Mutations in a nanobody designed against a flavohemoprotein globin domain

The starting design was a nanobody (VHH) that had no reliable modelled position on its target, the globin domain of the flavohemoprotein from Oceanobacillus iheyensis. Nothing was tested at the bench, and all structures and effects on binding were computed predictions.

Target sequence: VLLDKKTTEIIKATVPVLKEHGEAITKHFYKILLENNPELKNVFNQTNQRKGAQSKALANTVYAAAANIEKLEEILPHVKQIAHKHVSLNIKPEQYPIVGKYLLIAIKEVLGDAATDEIIEAWEKAYFVIADIFISVEK

Starting nanobody: QLQLVESGGGLVQAGGSMRLSCAASGFIGIHPMGWHRQAPGKQRELVAKIWLISTYYDDSVKGRFTISRDNTKNTVYLQMNSLKVEDTAVYYCAAEVYDGYGAYDYWGQGTQVTVSS

The two are predicted to dock like this:
Amino acid sequence: VLLDKKTTEIIKATVPVLKEHGEAITKHFYKILLENNPELKNVFNQTNQRKGAQSKALANTVYAAAANIEKLEEILPHVKQIAHKHVSLNIKPEQYPIVGKYLLIAIKEVLGDAATDEIIEAWEKAYFVIADIFISVEK
Amino acid sequence: QLQLVESGGGLVQAGGSMRLSCAASGFIGIHPMGWHRQAPGKQRELVAKIWLISTYYDDSVKGRFTISRDNTKNTVYLQMNSLKVEDTAVYYCAAEVYDGYGAYDYWGQGTQVTVSS
């Protein structure tokens, strides 16, 4: 088991909430990411037509992977395919912590009081597992 | 194979300060990193842990110790202030890593911290 049972249960319980607020989360994520890391504009959304769609697709990929975290070895081929499709951009390993930081902040700020410390900690654990896998797949 | 090397330990008087460093042989930017300690005759205990945006501290060190990381140097730090004799221990750095089959904890060899009265 990659994550403890309590963490997995929290993630599964909160995926629907994150998806319900998905547009707000991805818009806020994209805004604060690029405001604080303008060099990443070359990595994300090189065309205006695709800005919101790419951020939304990335967030949904993370949510889907997290919802299936306990079966990660069974879904590795699917995760690899998703990573290749969504990261046809050349995302470097050192950029995944930056992406994760601002995604988690965006979740916390959009959900407000509903984003308890326990929920954020669970998603932090899930993100590093997913990111570590993405890094390994792209090498 | 990730390797962790602690440094910065030694002898310090009570009330003093010391900074421990943990240099990693590879990328650790996304990994939860922790400091543990083991006093003579005691079990190893978690002292502090850092994720992407969250930190944890044991109650015995809260307010006195600060964990941080510098991903450009693949290094994690433990700043220890207001040291007490009971902080005397071997301090170990740990990294939590996943490889698609399971979670692994990688451990350093440890660095001795001795606090004298």

Residues were numbered sequentially along each chain, not by an antibody scheme. Each mutant was compared with the reference, the best design up to that point.

The first mutant carried Y98I, which exchanged an aromatic side chain in the binder's CDR3 for a branched aliphatic one. With the complex undefined, the tyrosine had no assignable partners. Predicted binding remained just as poor, and the mutant could not be placed reliably either.

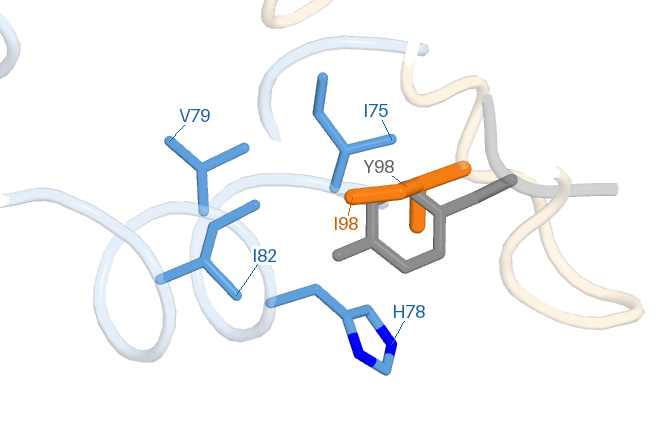
Y98I, with the old binder laid onto the new pose, the old side chain in gray, the new one in orange, and target I75, H78, V79 and I82 in blue. Only one of the repeated predictions is pictured each time, with dashes for its possible hydrogen bonds; only those that persist from model to model count as bonds in the text.

Y101E put a negative charge in place of another CDR3 tyrosine whose contacts were unknown. The prediction was no better than for the starting design, which remained the reference. Again there was no trustworthy interface to interpret.

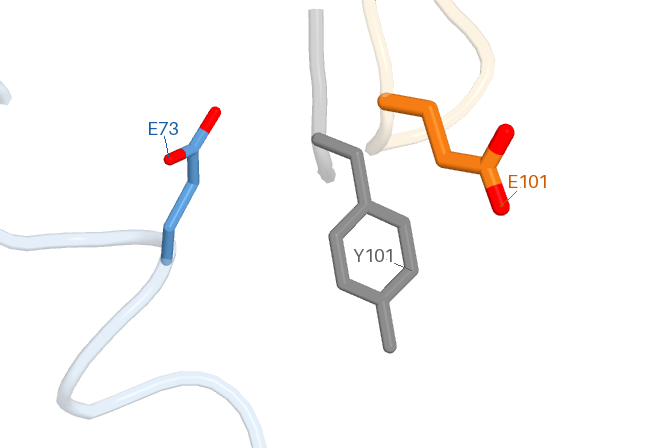
The binder mutation Y101E, shown with target E73.

W51G removed a bulky tryptophan side chain from CDR2, likewise without defined partners. The result was a large predicted gain, and this mutant became the reference. The nanobody now took up a definite position, with its G51 only grazing target E124 and F128. Since glycine offered so little contact, the benefit was probably indirect: losing the indole may have relieved crowding, or the more flexible backbone may have let neighbouring CDR2 residues settle against the target's helices.

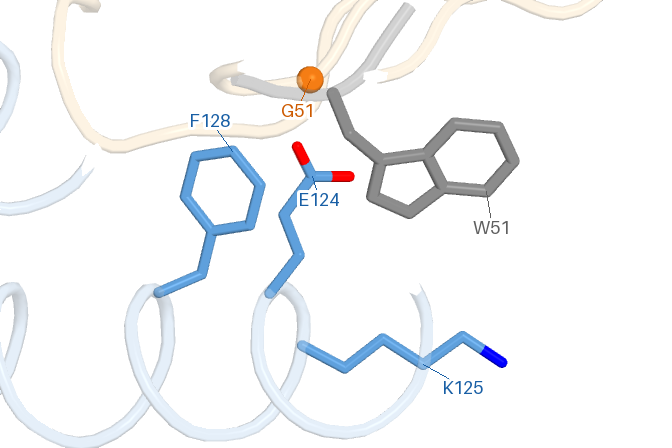
The binder mutation W51G, shown with target E124, K125 and F128.

In this background, S54R replaced a CDR2 serine that hydrogen-bonded to target E124 through both backbone and side chain. Predicted binding was essentially unchanged, and the serine was kept. The arginine preserved the backbone bond, lay against target I120, E121 and E124, and formed salt bridges with both glutamates. Elsewhere, however, target D132 lost its hydrogen bond with binder H31 and its packing with binder Y98. These losses, or the cost of stripping water from charged groups, may have offset the new ion pairs.

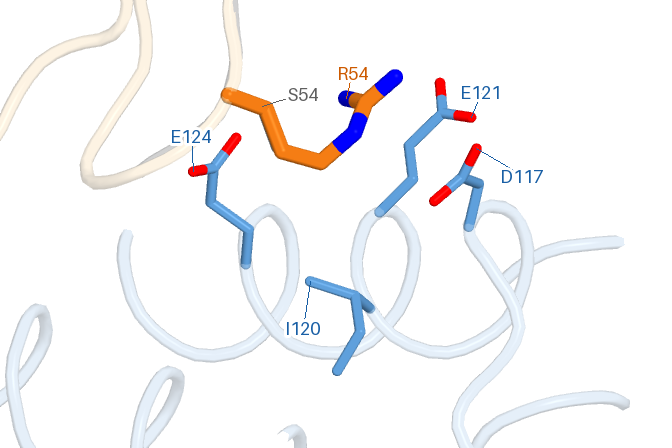
The binder mutation S54R, shown with target D117, I120, E121 and E124.

G100S added a small polar side chain to a CDR3 glycine that lightly brushed target L76 and P77. It made no appreciable difference to predicted binding, so the reference stood. The serine only skimmed target L2, E73 and L76, and the bond from binder H31 to target D132 disappeared. In this setting the side chain apparently buried too little surface to matter.

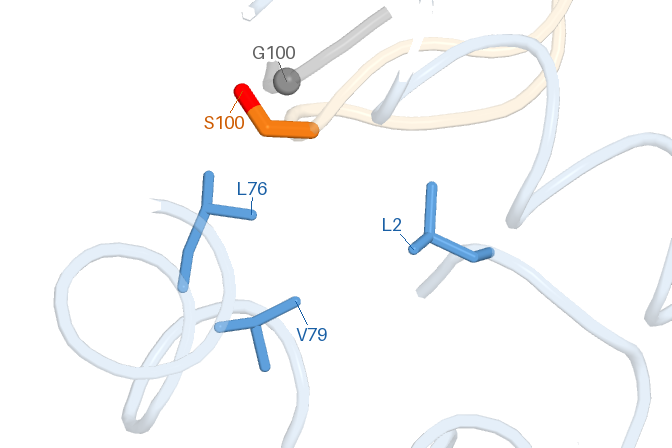
The binder mutation G100S, shown with target L2, L76 and V79.

L52F enlarged a CDR2 leucine that nestled among target P97, G100, L104, E124, Y127 and F128 and made a backbone hydrogen bond to E124. The mutation was predicted to weaken binding severely and was discarded. The nanobody could no longer be positioned with confidence. The leucine seems to have fitted a largely hydrophobic hollow between two helices, where the target's glycine left room for a branched side chain but probably not for a rigid phenyl ring.

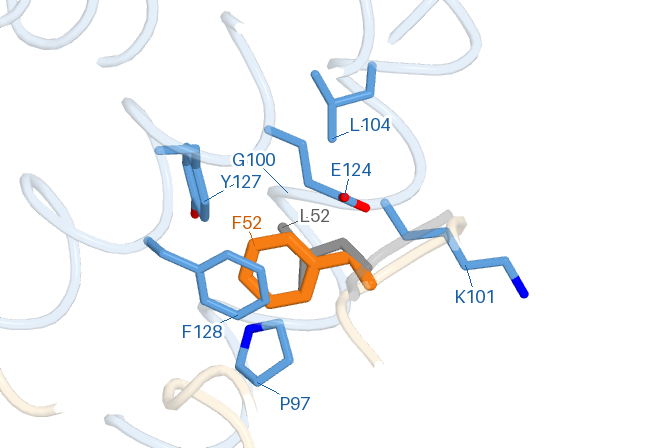
The binder mutation L52F, shown with target P97, G100, K101, L104, E124, Y127 and F128.

In CDR1, P32S replaced a proline that rested against target F128. A clear predicted gain followed, and the mutation joined W51G in the reference. The serine itself hardly reached F128, but binder I30 now packed against that ring, and binder Y98 met target L3. Hydrogen bonds were lost from binder H31 and the Y98 backbone to target D132, and from the binder's S54 side chain to target E124. Releasing the proline's backbone constraint may have allowed hydrophobic packing that was worth more than those polar contacts.

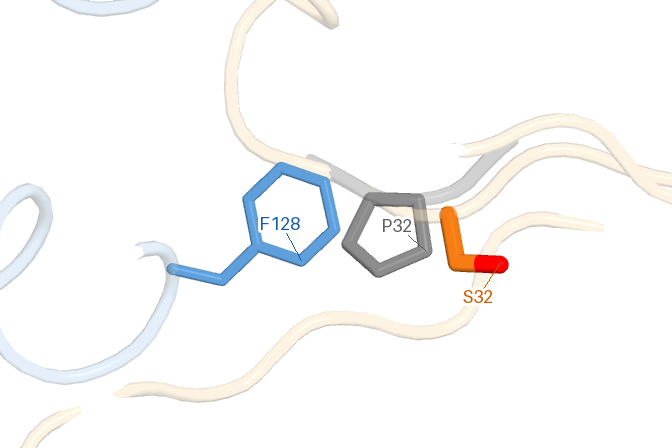
The binder mutation P32S, shown with target F128.

G100T altered the CDR3 glycine, which now lay in marginal contact with target L76 and D132. Its predicted effect was neutral, and it was not retained. The threonine leaned on target I133 and binder D99 came against target D132, while binder Y98 lost its packing with target V129. The loop appeared to have traded contacts of similar value.

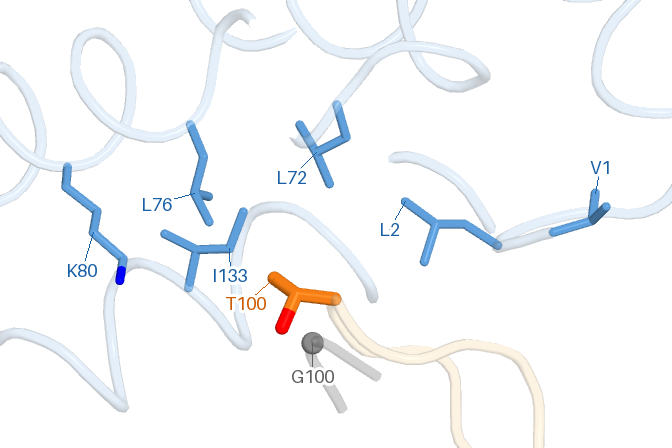
The binder mutation G100T, shown with target V1, L2, L72, L76, K80 and I133.

F27D substituted a small acid for a CDR1 phenylalanine that lay across target P93, E94 and P97. Binding was predicted to stay about the same, and the reference kept its phenylalanine. The aspartate found no lasting partner. Binder I30 gained target Y96 but lost I135, binder S54 recovered its side-chain bond to target E124, binder Y98 lost its packing with target V129, and binder D99 approached the like charge of target D132. The aromatic contact thus seemed dispensable, perhaps because adjustments elsewhere compensated for it.

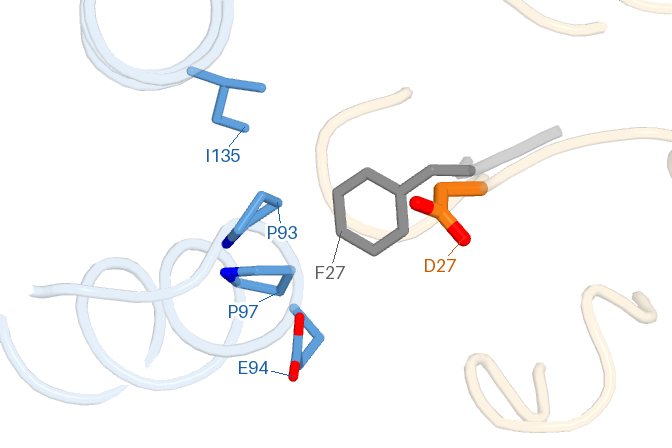
The binder mutation F27D, shown with target P93, E94, P97 and I135.

G29L introduced a hydrophobic side chain at a CDR1 glycine that made only glancing contact with target P97 and F128. This produced a predicted loss, and the mutation was dropped. The leucine did pack against target P97, F128 and D132, but the nanobody shifted. Binder I28, H31 and N71 gained contacts with target I135, F128 and P97, respectively, while binder F27 left its patch entirely. Because F27D had been tolerated, that departure alone was an unlikely explanation. More plausibly, the added bulk or reduced backbone freedom forced a poorer overall fit.

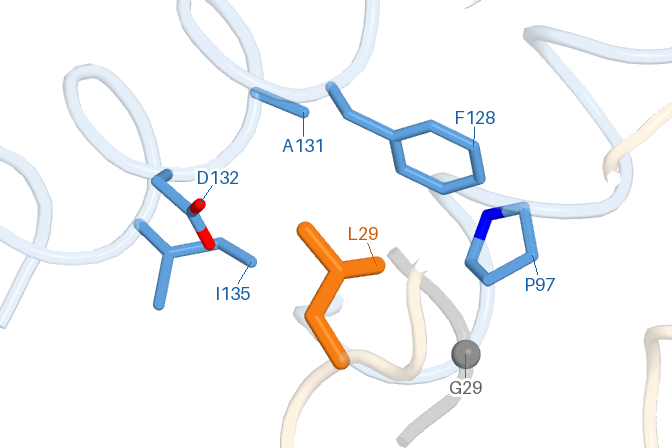
The binder mutation G29L, shown with target P97, F128, A131, D132 and I135.

G100S was then examined with P32S present, where the glycine just reached target L76 and D132. It was predicted to strengthen binding slightly and was carried into the reference. The serine settled against target L76 and I133, and binder S54 regained its side-chain bond to target E124. Binder D99 moved against target D132 despite their shared charge, and binder Y98 lost its packing with target V129. Serine may have been the right size to engage both L76 and I133, whereas threonine had engaged only I133. Its earlier neutral result suggested that this small benefit depended on P32S.

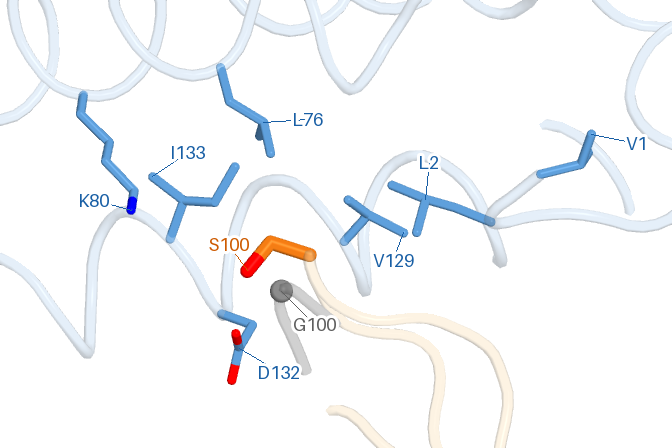
The binder mutation G100S, shown with target V1, L2, L76, K80, V129, D132 and I133.

Y101W enlarged a CDR3 aromatic residue that only brushed target L2. Neither a gain nor a loss was predicted, and the tyrosine stayed. Tryptophan made the same faint contact, while binder S54 lost its side-chain bond to target E124. The larger ring apparently found no further surface to cover.

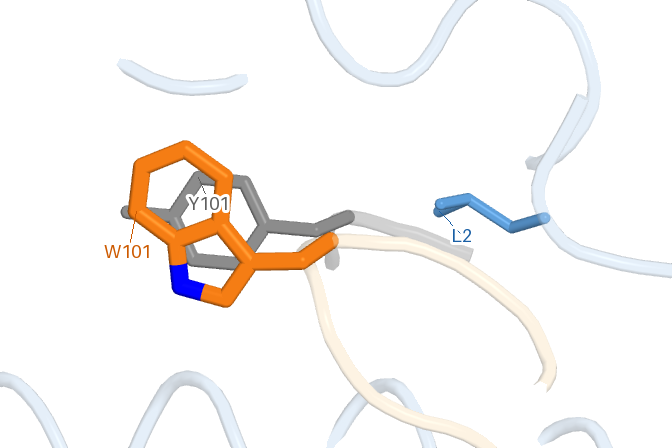
The binder mutation Y101W, shown with target L2.

S100L put a larger, nonpolar side chain where the binder's serine sat against target L76 and I133. The prediction pointed to a probable weakening of binding, so serine was retained. The leucine contacted target L72 instead of those residues. It may have been too long for the space the serine occupied, even though the surroundings were hydrophobic.

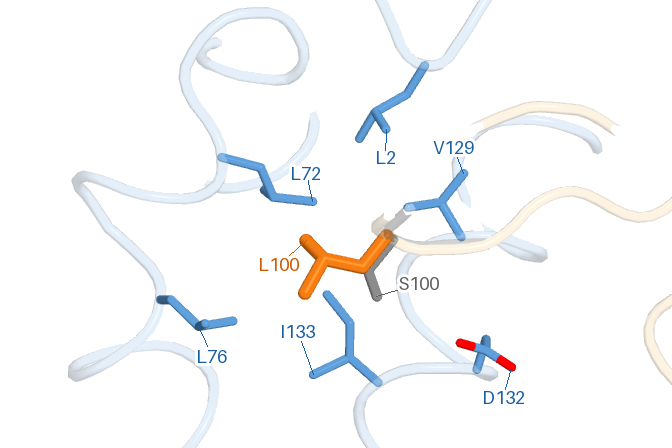
The binder mutation S100L, shown with target L2, L72, L76, V129, D132 and I133.

Y101K placed a positive charge at the binder tyrosine that grazed target L2. Predicted binding held level, leaving the reference as it was. The lysine had equally little contact with L2 and formed no salt bridge, as would be expected of a side chain facing mostly solvent.

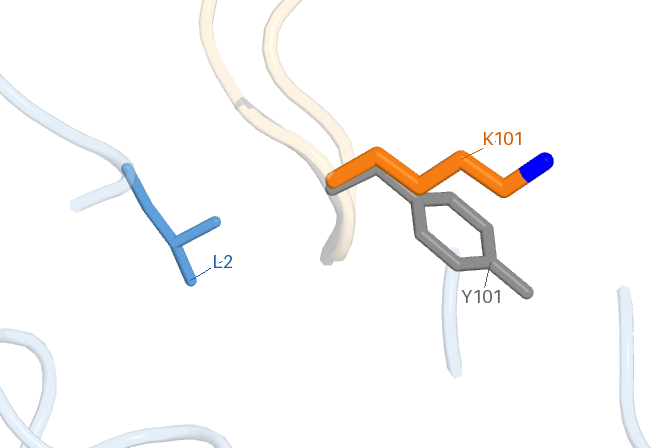
The binder mutation Y101K, shown with target L2.

Y101E, previously made in the starting design, put the opposite charge at the same tyrosine beside target L2. The predicted change was negligible, and the mutation was not adopted. The glutamate skimmed target L2 and E73, while binder I30 lost target I135 and binder S54 lost its side-chain bond to target E124. Tolerance of aromatic, basic and acidic residues suggested that this position contributed little.

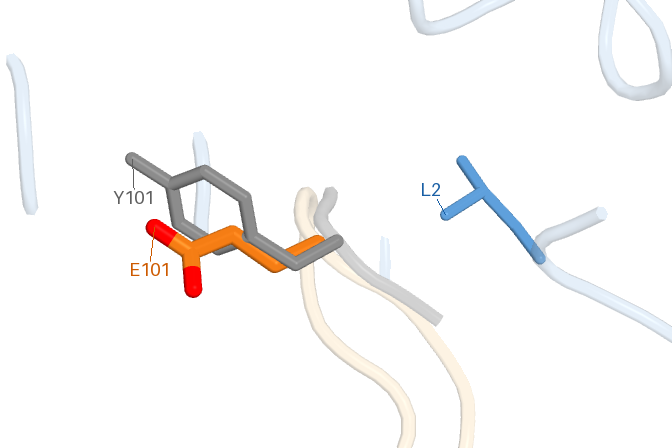
The binder mutation Y101E, shown with target L2.

The best design overall combined W51G, P32S and G100S. It was predicted to bind far better than the starting nanobody, although confidence in its modelled interface was only moderate.

Final nanobody: QLQLVESGGGLVQAGGSMRLSCAASGFIGIHSMGWHRQAPGKQRELVAKIGLISTYYDDSVKGRFTISRDNTKNTVYLQMNSLKVEDTAVYYCAAEVYDSYGAYDYWGQGTQVTVSS

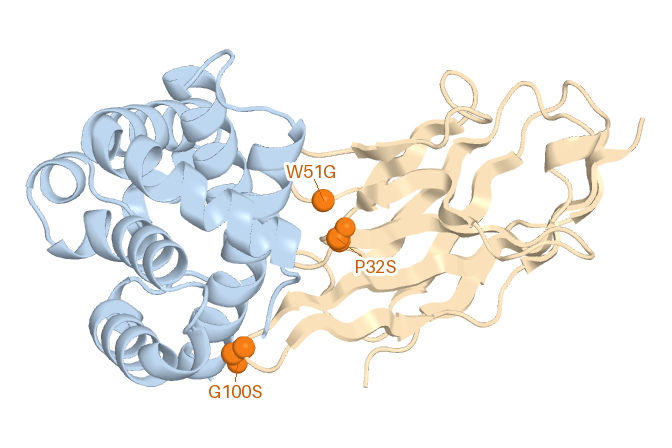
The whole final complex, with the target in pale blue, the binder in pale orange, and side chains that differ from the start as orange spheres.

Taken together, the predictions favored a binder anchored by CDR2 against the target's helices. Binder L52 filled the hollow lined by target P97, G100, L104, Y127 and F128, and binder I53 added aliphatic contact with target K101, L104, I105 and I120. The backbone of binder residues 52 to 54 and the S54 hydroxyl hydrogen-bonded to target E124, while binder K49 paired with target E121. From CDR1, I30 covered target P97, F128, A131, D132 and I135. From CDR3, Y98 lay against target L3, K125 and F128 and shared a backbone hydrogen bond with V129. The roles of binder I30, K49, I53 and Y98 rested on modelled contacts alone, since none was varied once the complex was defined.

Around this core, the predictions favored small residues in the binder: glycine at 51 above all, serine at 32, the original glycine at 29 and, more weakly, serine at 100. They disfavored tryptophan at 51, phenylalanine at 52, proline at 32, leucine at 29 and probably leucine at 100. Binder positions 27 and 101 tolerated the substitutions tried, and extra salt bridges from position 54 brought no predicted gain. The closeness of binder D99 to target D132 remained a possible, untested source of repulsion.